# Shaping a nanobody against a DNA alkylation repair protein

Our target is a DNA alkylation repair protein from Anaerococcus, or possibly one domain of it. The site is largely helical, mixing arginines and lysines with aromatic and aliphatic side chains.

Here is the target: MFEIEEIENIFKNNANPPRAEKMAAYMRNKFDFYGIPAGKRSELTKPFLKEAKKEGAINWQLLTDLFSHNYREINYLGLDLLKTQSKLLSLSDFERLVGLASLRPWWDTIDNIDTIIGSLGLTNKDFEKKITTLARSENFWLRRIAIGHQRKYKEKTNTDILAKIIKINLSVTCKDKDEEFFIAKAIGWALREYSKTNPDWVRNFLTVENNRLPRLSTREASKYL

And here is our starting nanobody: QVQLVETGGGLVQAGGSLRLSCAASGSTGRIIEMGWFRQAPGKEREFVATIILKVGITYYADSVKGRFTISRDNGKNMVYLQMHSLKPEDTAIYYCAAKIDHDGYYEEPTFYWGQGTQVTVSS

The two are predicted to dock like this:
């Protein structure tokens, strides 16, 4: 098990302030960065993730500390650790995963956690109630997780749930332009991914729902049709 | 690089019809939506109609619904605006527009514009 201080020292020694400024600007300056690109970060963290893969239990306090850290590359290590240990997850961990997602939400972390949460739905009948509840959250990042949770399901996609969750979010009045944009994009992306498996279903959905779908969602969904 | 060329503008009497055409050339494979905007003298450019190319779904401004029809030509990268029941208030420069999706995951699509074609509706 590694300590956060050890990782902080490694990242500080590899910091690049000019790159950190560019990385922060790309995220609308919402986060501080060390300035470590993904490839180099992967090399630096590889030994720690190798050891974590051998562990038989998830350290939820460590994940919380990583996801809440002030530097975004540390939050990314939290994602990598969670992915490395994802086979240890069960449906009982659903609320803990939602908790991690809520700590410092932006598209870069949300769009990785959503399919991790979605993996719980492939093997558990009780998942549907939990994800439908998430689709109604006041927090639009959590609604985006619900919309996108089936992006890796391919042929196993439950189209009734996909349609239901999207329709729930078509009925919601968005609070601001960010919410409107990210929800519309999430809908478009979920449909675009499923169109790679069942394009006819997506064509029909777009036609039937055209009066309610945001124009952005329809544009994104149609990219591969 | 996408180039848009409009044709079909002109002078027409109120109640008359015109058909505008827009040809897209260049790197057209990333065009996801095409449409028409117009700008009357002294006014801001306003939305008229668009079509999502891959699925044919259309959108119209309220002011033109029922009078204008946007359509596409499969395989020719062409979009048309059929205008009927023209009114003097339809007088404007009509611009073809194309939205190009790009690799920036959370960036808004970029609009490309044609040079515009004049439509004049006399009373």

Numbering runs sequentially along each chain, without an antibody scheme. Every structure and binding verdict here is a prediction from a modeled interface, with nothing measured.

## K99I

We begin in the binder's CDR3, where K99 lies against target R219, positive beside positive. The K99I mutant is a keeper, predicted to bind better, and becomes the current lead.

Isoleucine still touches R219, so the likely gain is packing without repulsion, even though binder E33 loses its salt bridge to target R215.

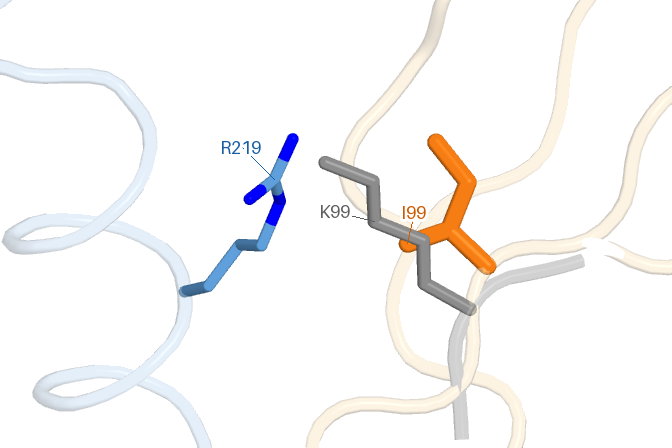
K99I beside target R219, with the old side chain gray, the new one orange and the target blue. Each close-up shows one of several predicted models, with close polar atoms joined by dashes; the discussion ignores those that don't recur across predictions.

## Y105E and Y106H

Still in CDR3, Y105 rests on target W107 and W189, while Y106 touches and hydrogen-bonds to target Y26. Against the current lead, Y105E with Y106H wins on predicted affinity, and we carry both forward.

E105 keeps W189, forms a salt bridge with target R192 and makes a backbone hydrogen bond with target R144, though it nears the target's negative E220. H106 bonds to Y26 and takes over W107. The new charge pair plausibly helps, but we can't divide the credit.

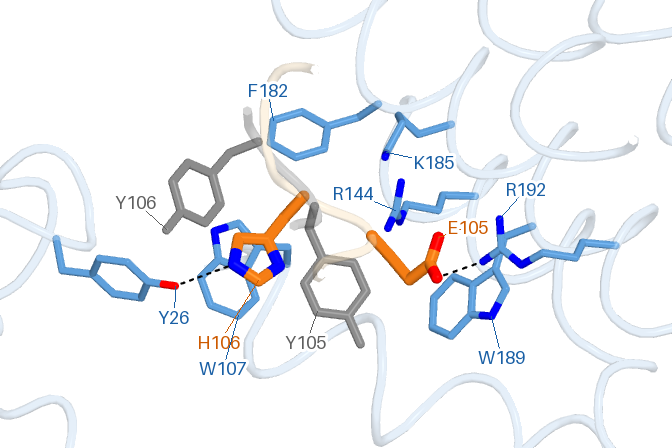
Y105E and Y106H among target Y26, W107, R144, W189 and R192.

## I57L and E108L

CDR2's I57 touches target L206, N210 and T218; CDR3's E108 touches target F181. My guess from the model is that I57L with E108L greatly weakens binding.

L108 keeps F181, but L57 leaves T218, and binder Y59 trades its hydrogen bonds to target L213 and T218 for one to N210. That suggests a disturbed CDR2, though either mutation could be responsible.

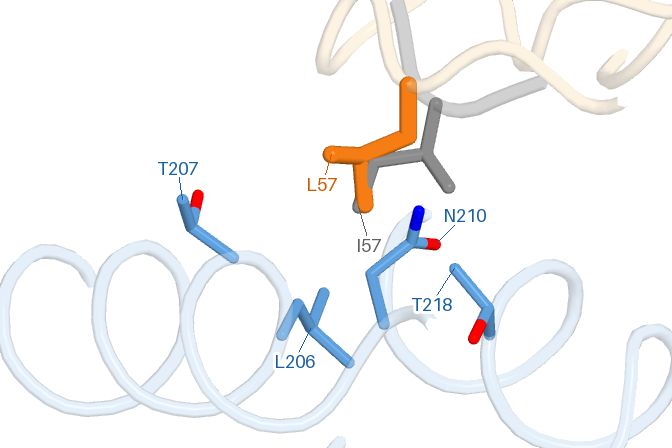
I57L with target L206, T207, N210 and T218.

## K54V and H102Y

K54 in CDR2 touches target S222 and hydrogen-bonds to the backbone of target K223. H102 in CDR3 hydrogen-bonds to target K185. Here's my read on K54V with H102Y: probably a large loss in modeled affinity.

V54 meets target S222 and L225, and Y102 meets target E220. Both hydrogen bonds disappear, and packing apparently doesn't compensate.

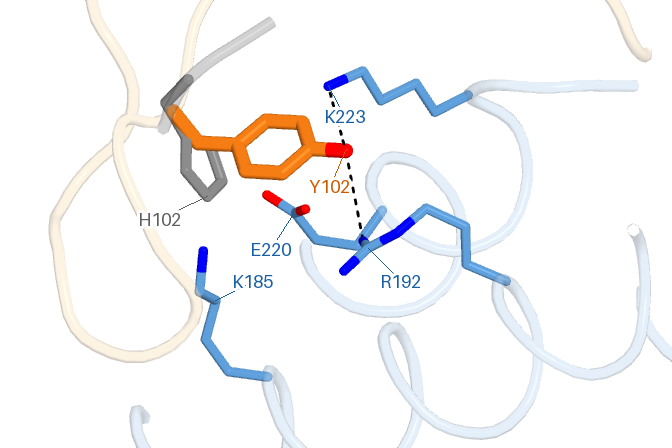
H102Y with target K185, R192, E220 and K223.

## E33Y and E107Y

CDR1's E33 forms salt bridges with target R215 and R219, while CDR3's E107 only grazes target Y26, F181 and K185. The double tyrosine mutant is one to drop, predicted to bind far worse.

The model can't place it reliably. I suspect the missing charge at 33, but that mutation isn't tested alone.

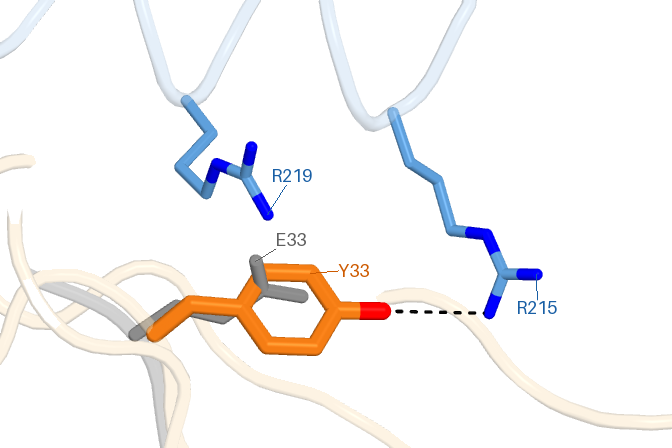
E33Y with target R215 and R219.

## V55N

Now take V55 in CDR2, which sits against target S222. Compared with the current lead, V55N loses heavily on predicted affinity.

There is no trustworthy pose to inspect. Perhaps this spot needs valine's compact, nonpolar shape, which asparagine lacks.

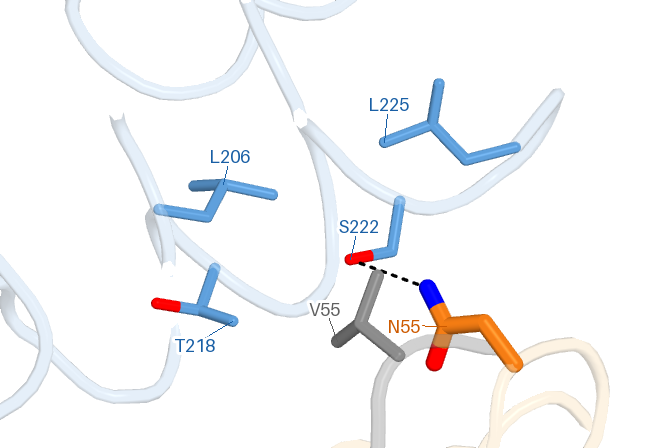
V55N with target L206, T218, S222 and L225.

## K54Q

Back to binder K54, with its hold on target S222 and the K223 backbone. I expect K54Q to weaken binding.

Glutamine gives up both for target L225, and binder I57 and Y59 lose packing against target T218. Lysine's reach may help seat CDR2, which would fit the valine result too.

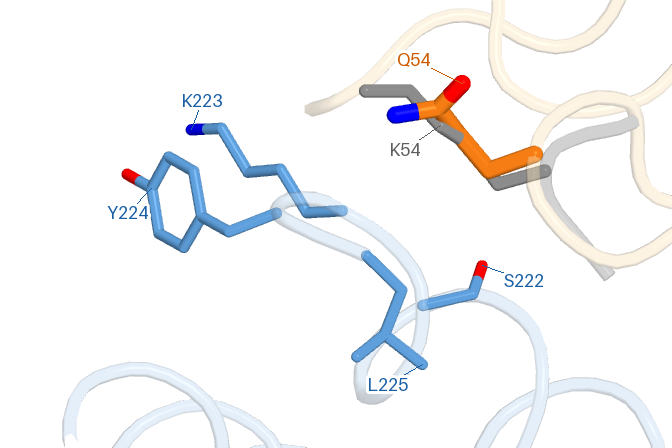
K54Q with target S222, K223, Y224 and L225.

## V55Y and H106I

Binder V55 touches target S222, while binder H106 bonds to target Y26 and leans on target W107. My read on V55Y with H106I: probably a steep fall in predicted affinity.

The binding geometry is uncertain. Tyrosine may be too bulky, and isoleucine's side chain can't hydrogen-bond; either could matter.

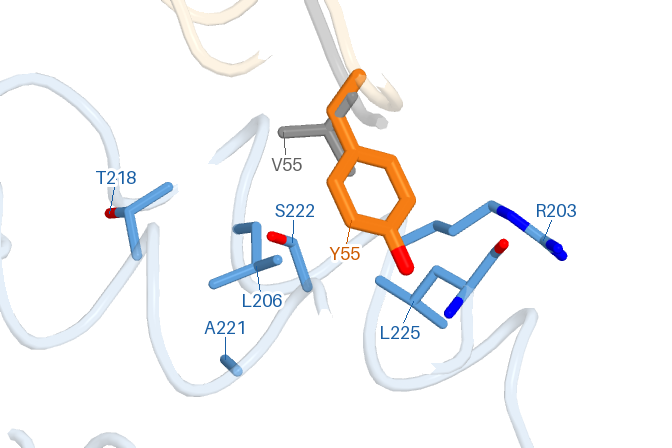
V55Y, laid onto the earlier design's pose, near target R203, L206, T218, S222 and L225.

## H102R and E105W

In CDR3, H102 bonds to target K185, and E105 engages target R144, W189 and R192. The H102R and E105W mutant goes out, computed to bind worse.

R102 finds no stable partner. W105 keeps R144 and W189 but loses the salt bridge. Binder D101 picks up R192 instead, seemingly without making up the difference.

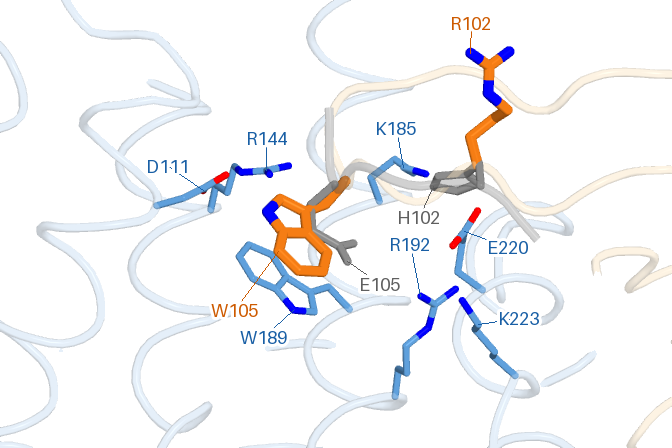
H102R and E105W among target R144, K185, W189, R192 and E220.

## T58L

T58 in CDR2 has no lasting contact with the target. Against the current lead, T58L wins on predicted affinity, so we keep it.

Leucine has no lasting contact either, and binder D101 loses a salt bridge to target K223. The contacts don't explain this gain.

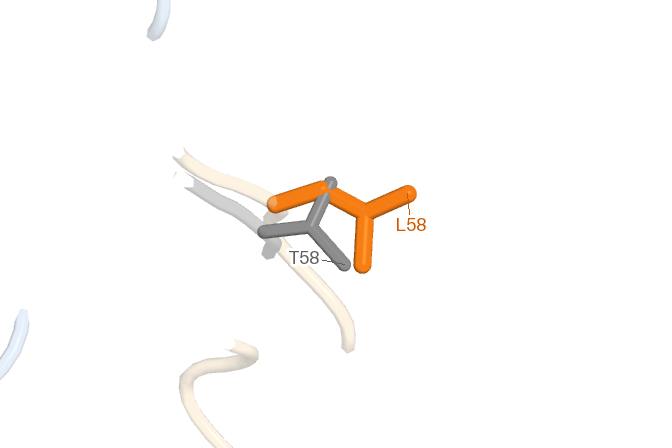
T58L, with no target residue close enough to draw.

## I99L and E105R

Binder I99 rests on target R219, and binder E105 pairs with target R192. My prediction is that I99L with E105R weakens binding sharply.

L99 still touches R219, and R105 retains target R144 and W189. As with tryptophan, the R192 salt bridge goes, which points toward needing an acid at 105, though leucine may share the blame.

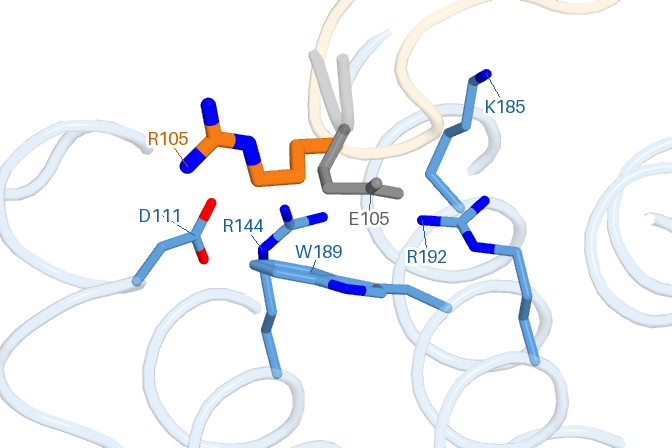
E105R with target D111, R144, K185, W189 and R192.

## I57S and H106K

Binder I57 lies across target L206, N210 and T218; binder H106 engages target Y26 and W107. Here's how I read I57S with H106K: probably a loss in computed affinity.

Serine hydrogen-bonds to N210 but surrenders the packing, and lysine settles on nothing. Lost contact in either loop could account for it.

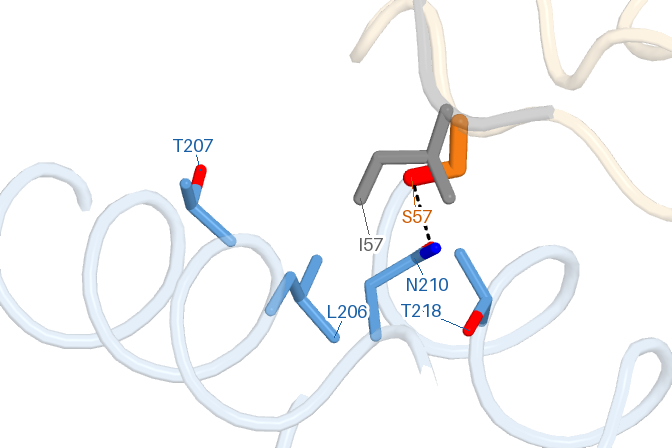
I57S with target L206, T207, N210 and T218.

## V55L

What about leucine for binder V55, beside target S222? The V55L mutant is a drop, predicted to bind far worse.

Leucine leaves S222 for target R203 and L206. Taken with asparagine and tyrosine, this suggests valine's size and shape matter, and being hydrophobic isn't enough.

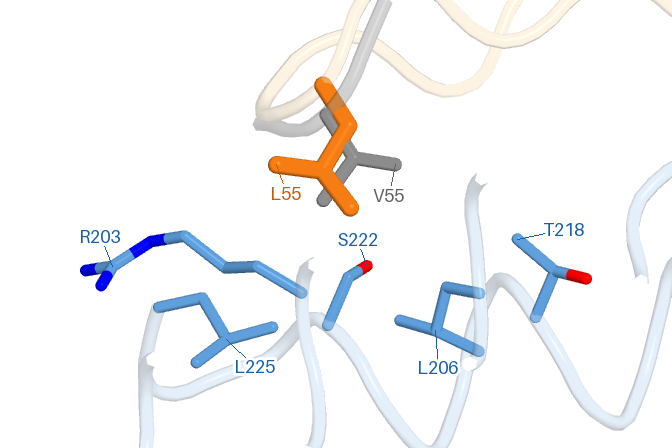
V55L with target R203, L206, T218, S222 and L225.

## I32T and G104S

CDR1's I32 touches target R219, and CDR3's G104 makes a backbone hydrogen bond with target K185. My guess from the model is that I32T with G104S strengthens binding, and both stay.

Those contacts survive, while binder D101 gains a salt bridge to R219 and packs against it and target E220. That may outweigh binder K54 losing its K223 bond and I57 leaving target T218. Neither mutation can claim the gain alone.

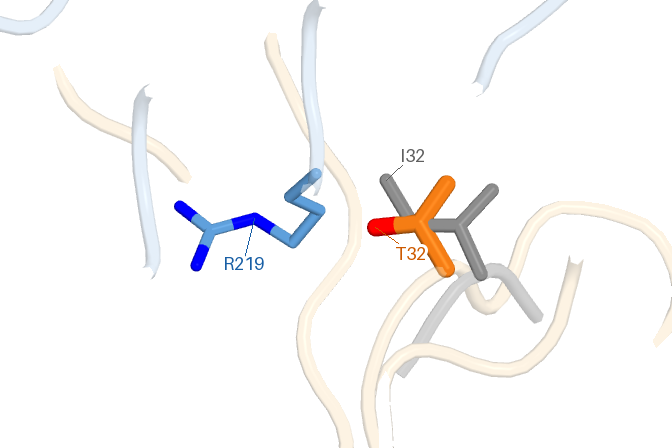
I32T beside target R219.

## What this target wants

Our best design carries I32T, T58L, K99I, G104S, Y105E and Y106H. It is predicted to bind far better than the start, with a confidently modeled interface.

Here is its sequence: QVQLVETGGGLVQAGGSLRLSCAASGSTGRITEMGWFRQAPGKEREFVATIILKVGILYYADSVKGRFTISRDNGKNMVYLQMHSLKPEDTAIYYCAAIIDHDSEHEEPTFYWGQGTQVTVSS

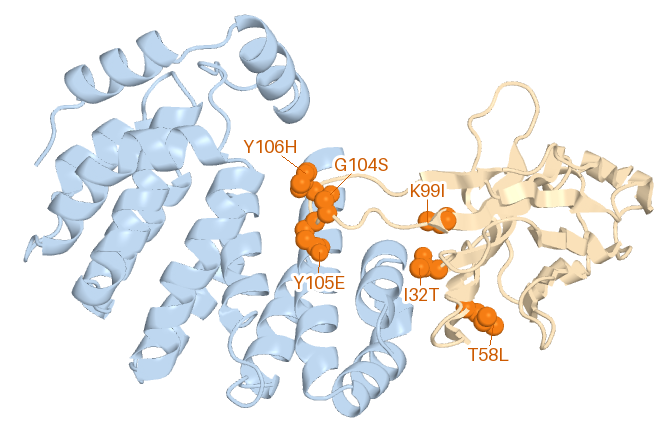
The final complex, with the target pale blue, the binder pale orange and side chains changed from the start as orange spheres.

The predictions favor acids facing the target's arginines: binder E33 at R215 and R219, D101 at R219, and E105 at R192. Beside R219, they prefer isoleucine to lysine at binder position 99. At 106, they favor a ring that can hydrogen-bond, with histidine reaching target Y26 and W107.

Along CDR2, they favor the original shapes: long K54 and compact V55 at target S222, branched I57 at target L206 and N210, and Y59 bonding to target L213 and T218.

They argue against enlarging V55 or making it polar, and against replacing K54. More tentatively, since the evidence comes from paired mutations, they also discourage removing the acids at 33 and 105 or replacing I57, H102 or H106.